# An antibody Fv against a Rhizobium monooxygenase

The target is antibiotic biosynthesis monooxygenase from Rhizobium.

Target sequence: MSQQLTVIAHLVTWPEKVDEAKTAMLLLIEKTRSEDGCVDYDLHQDNDNPMEFTFYEIWKNRQAWEEHMEMPYLKEFVARGDEFFEIEPKIRFMAMISGRR

Starting heavy and light chains, each numbered sequentially: VH: QVQLQQSGPRLVRPSQTLSLTCAISGDSVSTRRARWSWIRQSPSRGLEWLGRTYYRGSWENDYAVSVKSRITVNPDTSRNQFTLQLNSVTPEDTALYYCARIYKERTKGTVIKRFYWGQGTLVTVSS VL: QSALTQPASVSGSPGQSITISCTGTSSEGIIYEGVNWYQQHPDKAPKVLLYEASKRPSGVSSRFSGSKSGNTASLTISGLQAEDQADYHCSSFTLTGTYVFGGGTKLTVL

The two are predicted to dock like this:
């Protein structure tokens, strides 16, 4: 059975860009969830810090995530990174060890 | 005008800790838009980013994978400086070490970056 | 080796244009839109020529320009001058929150 990949992407917006960045990130959801290798793709906003967002992602394997990073809509979003984000994105690659329900 | 002044020893023995200091004038180490970084340069590896510290309500650190088990970058707000500590050094850590301020701001819809470098400190790791 | 590949050396004559490449792979999480270019003369700290692939800081000559295509960024120096003889480095941001540098390119002006 191939190893699924968990991706945690933490993003911090400029104070004045919270709503615009949120809208742009939400537009990625439907397109990304339609990718063959996407298992989960969920966007979260921190309860205390409205500038802070986290993508929680599960991919069938590392290759699926790499293919996602090559999608035109994602490249367009990444190219606008400094427009939206004050801090460079921080991504962690992990393996789920507890199993999925 | 922002200036960075480096200090620290030029010779360190293998297995010891390399410690360098970067004093800041013309800015505060707590400036939210600044990233306080250490970069080194050697003939064999060229330029290497080592890590950074920065303040955004709390202090954050990022470290290069190659050194993350041995490196600490700390702010010192009382002296307005930041430090590098690199543990368990070997001759491969011999390099010219730079501190740097990488500043990023948004102004009138435009993102501007500014880069300031210290003068460099050559550190030799040798018996 | 470096995650960003540069040619070890390039050369040109005064008045010519030269281009230095910087190539990485997306599998390493390299963000090519975030590429910086640095000029370094002997015994001096690097000086930023370009950031975000093509933006010039205030005070940098318009003879320095940059572009990217796919996973390759390019620095072009037009109207080559003797003082352009130096080392040139690229760097990029990774998606894991770190920076990486290319191996550097020595430019010789003949």
């Amino acid at each position: 059975m191939s190893q699924q990949l968990t991706v945690i992407a933490h993003l911090v917006t400029w104070p004045e860009k919270v709503d615009e960045a949120k809208t742009a990130m939400l537009l990625l959801i439907e397109k990304t969830r339609s990718e063959d290798g996407c298992v989960d793709y969920d966007l979260h906003q921190d309860n205390d810090n409205p500038m802070e967002f986290t993508f929680y992602e599960i991919w069938k394997n590392r290759q699926a995530w790499e293919e996602h990073m090559e999608m035109p809509y994602l490249k367009e979003f990444v190219a606008r990174g400094d427009e939206f984000f004050e801090i460079e994105p921080k991504i962690r690659f992990m393996a789920m060890i507890s199993g999925r329900r | 005008q922002v200036q960075l002044q480096q200090s620290g020893p030029r010779l360190v023995r293998p297995s010891q800790t390399l410690s360098l200091t970067c004093a800041i004038s013309g800015d505060s180490v707590s400036t939210r838009r600044a990233r306080w970084s250490w970069i080194r340069q050697s003939p064999s590896r060229g330029l290497e980013w080592l890590g950074r510290t920065y303040y955004r309500g709390s202090w954050e650190n990022d470290y290069a994978v190659s050194v993350k088990s041995r490196i600490t970058v700390n702010p010192d707000t009382s002296r307005n400086q930041f430090t590098l500590q690199l543990n368990s050094v070997t001759p491969e850590d011999t390099a010219l070490y730079y501190c740097a301020r990488i500043y990023k701001e948004r102004t009138k819809g435009t993102v501007i970056k500014r880069f300031y470098w210290g003068q460099g400190t050559l550190v030799t790791v040798s018996s | 080796q470096s995650a960003l590949t540069q040619p070890a050396s390039v050369s040109g004559s005064p008045g010519q244009s030269i281009t230095i490449s910087c190539t990485g792979t997306s599998s390493e999480g390299i963000i090519y839109e975030g590429v910086n270019w640095y000029q370094q003369h002997p015994d001096k700290a690097p000086k930023v020529l370009l950031y975000e692939a093509s933006k010039r800081p205030s005070g940098v000559s318009s003879r320095f320009s940059g572009s990217k295509s796919g996973n390759t960024a390019s620095l072009t120096i037009s109207g080559l001058q003797a003082e352009d003889q130096a080392d040139y480095h690229c760097s990029s941001f990774t998606l894991t929150g770190t920076y990486v540098f290319g191996g550097g390119t020595k430019l010789t002006v003949l």

All structures and binding outcomes here are computed predictions, not laboratory measurements.

## Around the target's Lys90, Glu88 and Asp82

The first mutant, heavy E60W, replaces a glutamate that only grazes target Lys90. It is predicted to bind worse. Tryptophan engages the lysine no more closely, so the cost may be indirect: heavy Arg56 leaves target Val12 and Glu52 for Glu86.

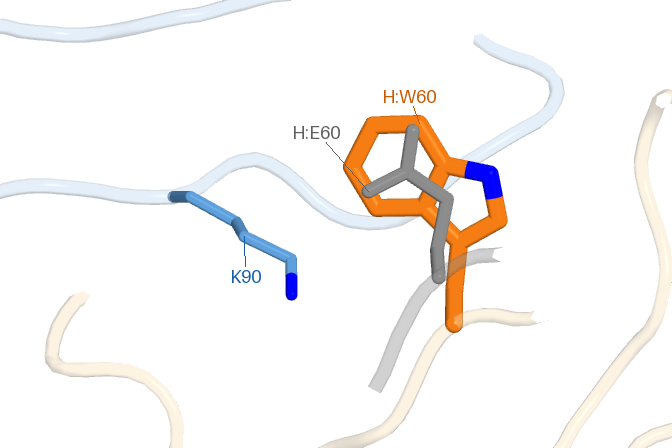
Heavy E60W beside target Lys90, with the old side chain gray, the new one orange and the target blue. Each close-up shows one of several predicted models, with close polar atoms joined by dashes; the text goes by what most predictions agree on, which may be fewer bonds.

Heavy R52G + V111Y changes an arginine salt-bridged to target Glu88 and a valine resting against target Asp82. The modelled interface deteriorates. Tyrosine adds a hydrogen bond to Asp82, while glycine makes no lasting contact. The lost bridge is a plausible cause, though neither substitution is tested alone.

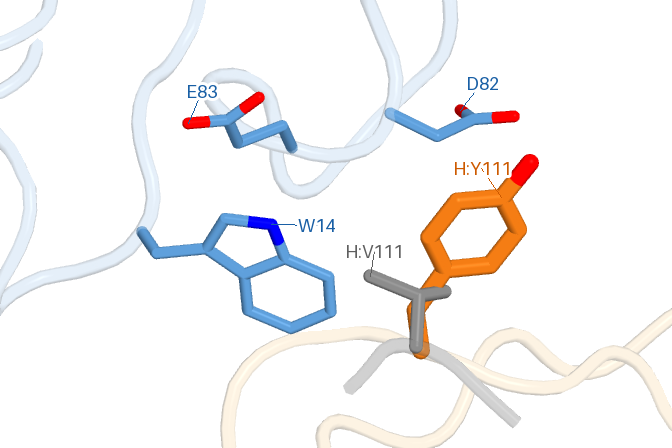
Heavy V111Y with target Trp14, Asp82 and Glu83.

Heavy V111L + light F93L alters the same valine and a phenylalanine lying against target Glu88 and Pro89. The pair is predicted to be tolerated, but is not kept. The leucines retain contact with Asp82 and Glu88 respectively, which may preserve enough packing.

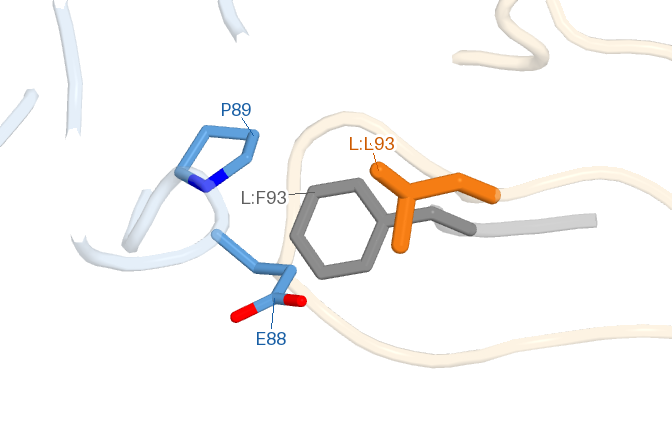
Light F93L with target Glu88 and Pro89.

Light Y99N replaces a tyrosine hydrogen-bonded to target Glu88. The mutant comes out level with the baseline, still the starting design. Asparagine makes no steady contact and light Phe93 slips off target Pro89, so both interactions appear dispensable.

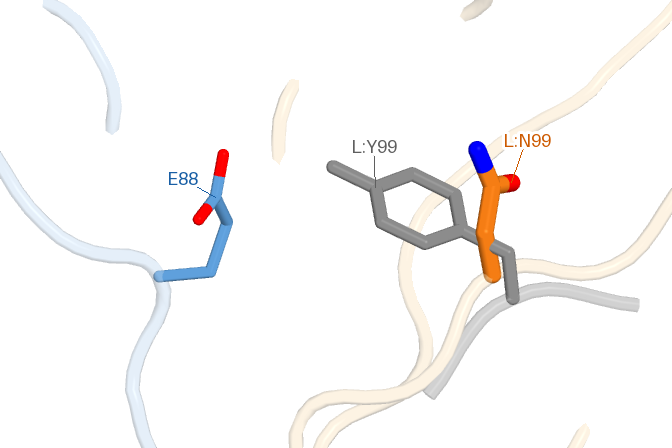
Light Y99N beside target Glu88.

Heavy K104D reverses the charge of a CDR-H3 lysine that lies against target Trp14, pairs with Asp82 and hydrogen-bonds to the backbone of Phe85 and Glu86. It is predicted to be severely damaging, and the complex cannot be modelled reliably. Aspartate is shorter, cannot donate those hydrogen bonds and is probably repelled by this acidic patch.

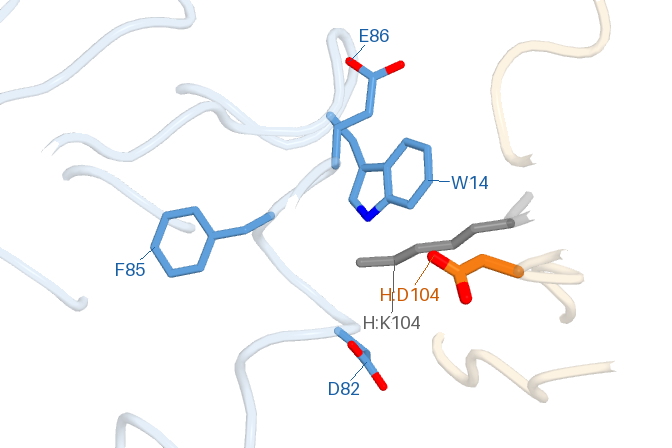
Heavy K104D with target Trp14, Asp82, Phe85 and Glu86.

## CDR-L3 and the strand at target Ile91

Light F93L now appears alone, again replacing the ring against target Glu88 and Pro89. It comes out behind in the prediction. Leucine keeps only Glu88, and light Tyr99 loses its hydrogen bond. Light Y99N tolerates the same losses, so the aromatic surface itself may matter. Heavy V111L apparently compensates in the earlier pair.

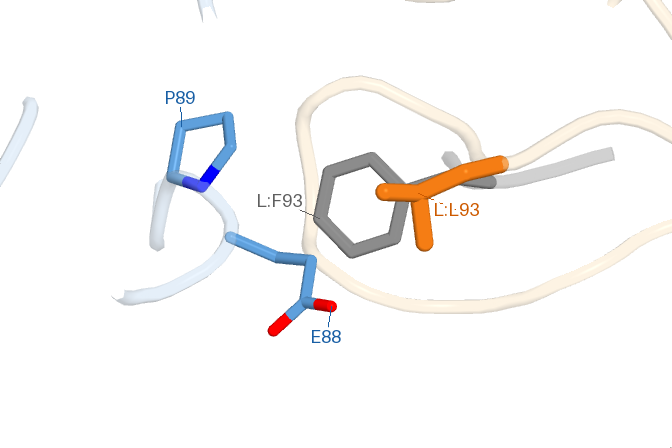
Light F93L against target Glu88 and Pro89.

Light T98N exchanges a threonine that has no stable contact with the target. Predicted binding is essentially unchanged, and the baseline stays. Asparagine finds no partner either, which probably explains the indifference.

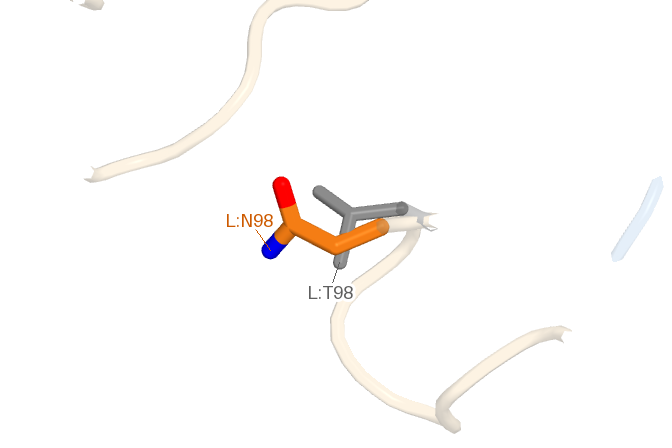
Light T98N, with no target residue near enough to draw.

Light T96S removes a methyl group from a residue that brushes target Ile91 and Phe93. This mutant is predicted to bind worse. Serine reaches only Ile91, suggesting that a branched side chain helps cover this hydrophobic spot, though such faint contacts are thin evidence.

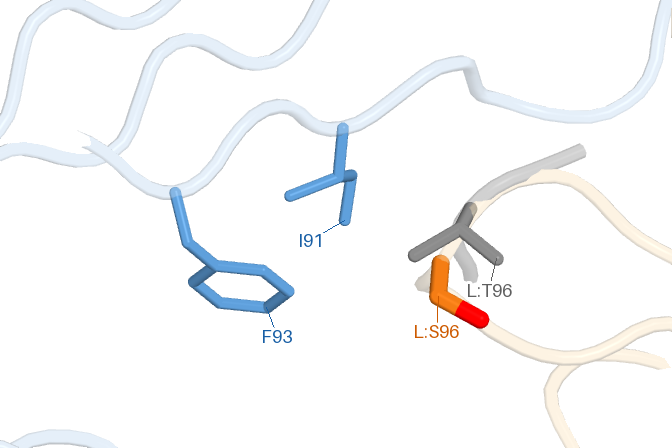
Light T96S with target Ile91 and Phe93.

Light L95I + Y99H alters the tyrosine bonded to target Glu88 and a leucine nestled among target Trp65, Met69 and Ile91, its backbone hydrogen-bonded to that of Ile91. The modelled interface deteriorates. Isoleucine keeps the packing but loses the backbone bond, and histidine lets go of Glu88. Since the tyrosine seems dispensable, the likelier cause is isoleucine's β-branch disturbing the backbone pairing.

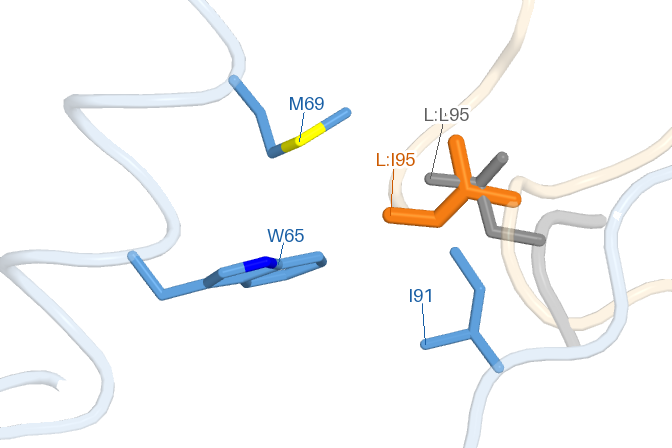
Light L95I among target Trp65, Met69 and Ile91.

Heavy I102Q + light T96S changes an isoleucine without steady target contact, along with the threonine near target Ile91 and Phe93. The mutant falls far behind in the prediction and yields no trustworthy binding geometry. The drop exceeds that of T96S alone, so the isoleucine may support the shape of CDR-H3. The starting design remains the baseline.

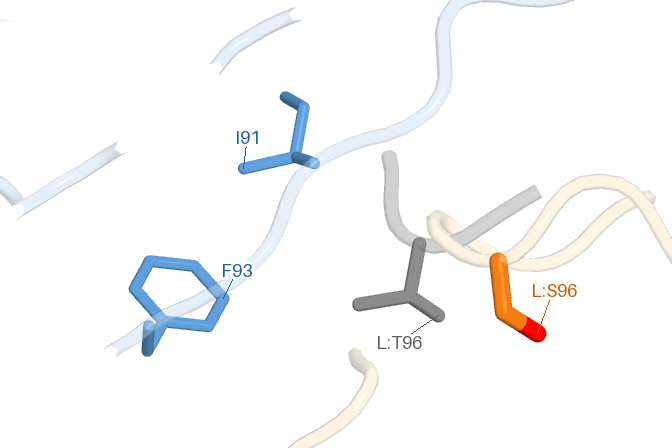
Light T96S near target Ile91 and Phe93.

## Heavy-chain loops at target Trp14 and Val12

In heavy R106L + light F93W, the original arginine lies against target Trp14 and Lys17 and bridges to Glu16, while the phenylalanine meets target Glu88 and Pro89. The modelled interface improves, and this mutant becomes the baseline. Leucine covers Trp14, Glu16 and Lys17, giving up the bridge but plausibly relieving repulsion from Lys17. Tryptophan keeps an aromatic face on Glu88. The two contributions cannot be separated.

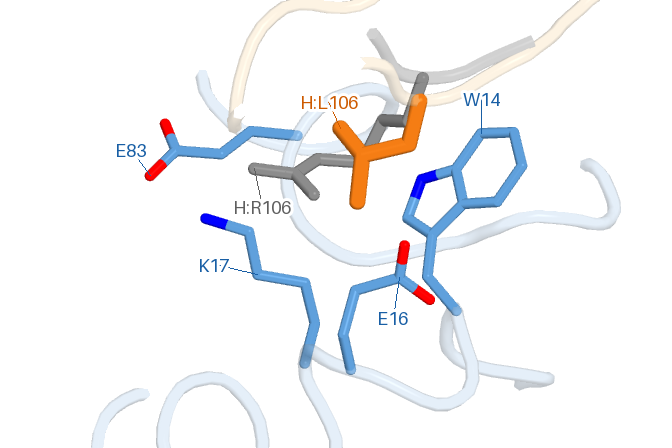
Heavy R106L with target Trp14, Glu16, Lys17 and Glu83.

Heavy R56Y replaces an arginine that touches target Val12 and Ile87 and forms a salt bridge with target Glu52. The substitution is predicted to be advantageous and joins the baseline. Tyrosine retains both hydrophobic partners without the bridge, and its ring probably suits them better than a flexible, charged side chain.

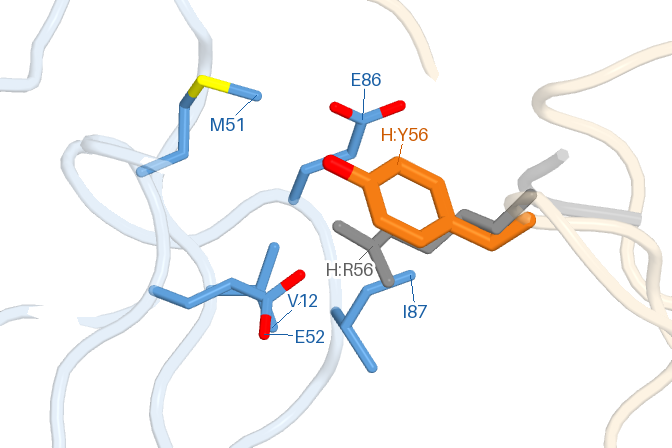
Heavy R56Y with target Val12, Glu52 and Ile87.

## The rim of the interface

Light I30K + T96I changes an isoleucine with no settled partner and the threonine that now rests on target Phe93. The pair is predicted to be tolerated and is not adopted. Lysine bridges to Glu66 and Glu70 on a target helix, while the new isoleucine keeps the Phe93 contact. The bridges may only repay the cost of shedding water.

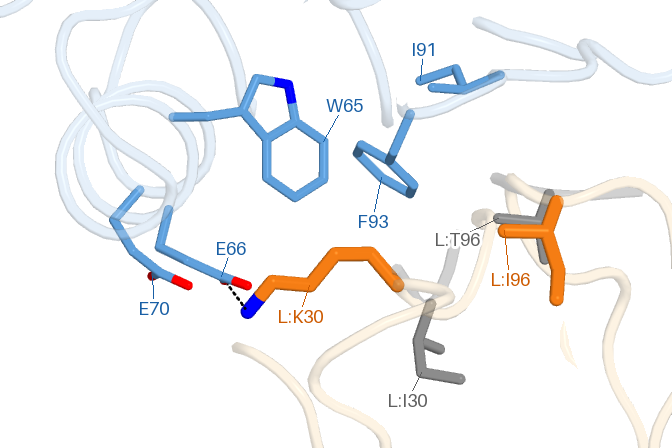
Light I30K + T96I with target Trp65, Glu66, Glu70, Ile91 and Phe93.

Heavy T107I + light I30K replaces two residues that lack lasting target contacts. Predicted binding holds steady, as does the baseline. Heavy Ile107 stays unengaged, while the lysine meets target Met69 and pairs with Glu70. Heavy Arg35 loses a bridge to target Glu88, possibly offsetting any gain.

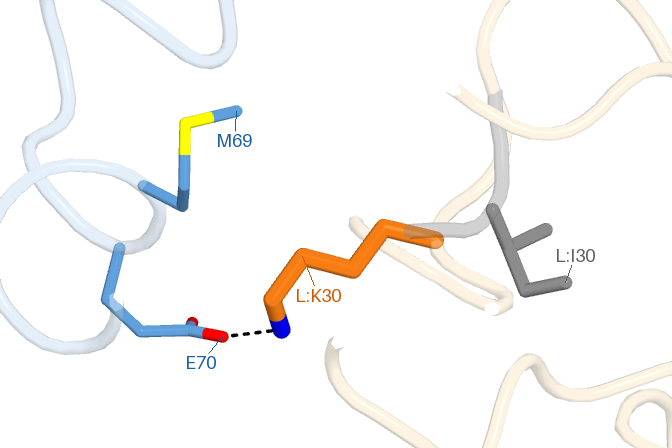
Light I30K with target Met69 and Glu70.

Heavy R33Y exchanges an arginine that skims target Trp14 and Glu86. It comes out even in the prediction and is not carried forward. Tyrosine settles against Trp14, apparently adding too little to matter.

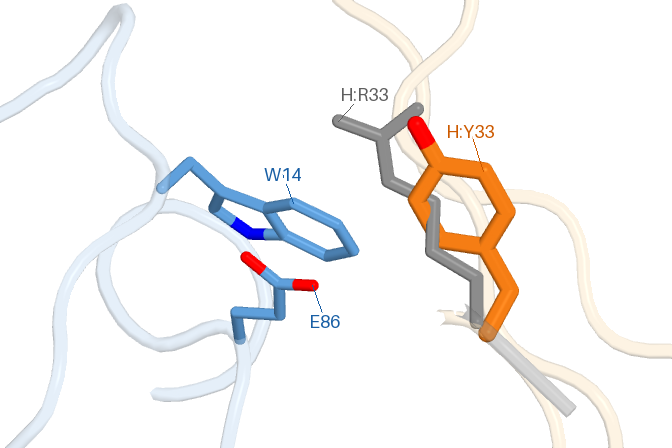
Heavy R33Y with target Trp14 and Glu86.

## The interface as a whole

The best design carries heavy R56Y + heavy R106L + light F93W. It is predicted to bind far better than the starting design, with moderate confidence in the modelled interface.

Final sequences: VH: QVQLQQSGPRLVRPSQTLSLTCAISGDSVSTRRARWSWIRQSPSRGLEWLGRTYYYGSWENDYAVSVKSRITVNPDTSRNQFTLQLNSVTPEDTALYYCARIYKELTKGTVIKRFYWGQGTLVTVSS VL: QSALTQPASVSGSPGQSITISCTGTSSEGIIYEGVNWYQQHPDKAPKVLLYEASKRPSGVSSRFSGSKSGNTASLTISGLQAEDQADYHCSSWTLTGTYVFGGGTKLTVL

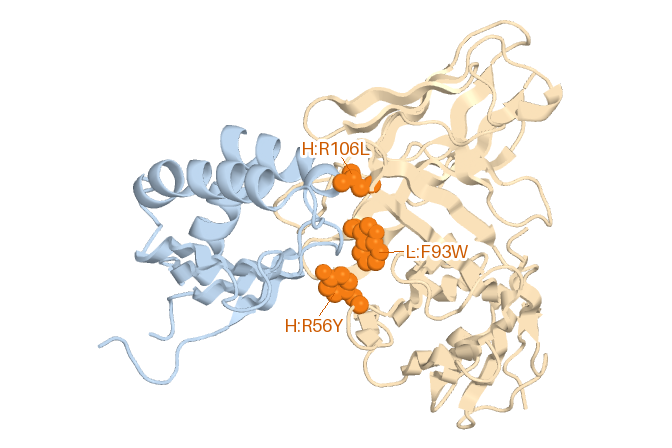
The final complex, with the target pale blue, the binder pale orange and the substituted side chains as orange spheres.

The predictions favor positive charge facing the target's acidic Asp82, Glu86 and Glu88. Heavy Lys104 is the clearest case, accompanied by heavy Arg32, Arg35, Arg52 and Lys113. Beside that patch they favor uncharged packing: tyrosine at heavy 56 against target Val12 and Ile87 and, as a jointly tested pair, leucine at heavy 106 near target Trp14 and Lys17 with tryptophan at light 93. Along the target strand they favor light Leu95 with its backbone hydrogen bond, and a branched side chain at light 96.

They argue against an acid at heavy 104, serine at light 96 and a lone change to leucine at light 93, and less directly against removing heavy Arg52 or making heavy Ile102 polar. At the rim, tryptophan at heavy 60 is disfavored, and extra salt bridges bring no predicted gain in the combinations tried.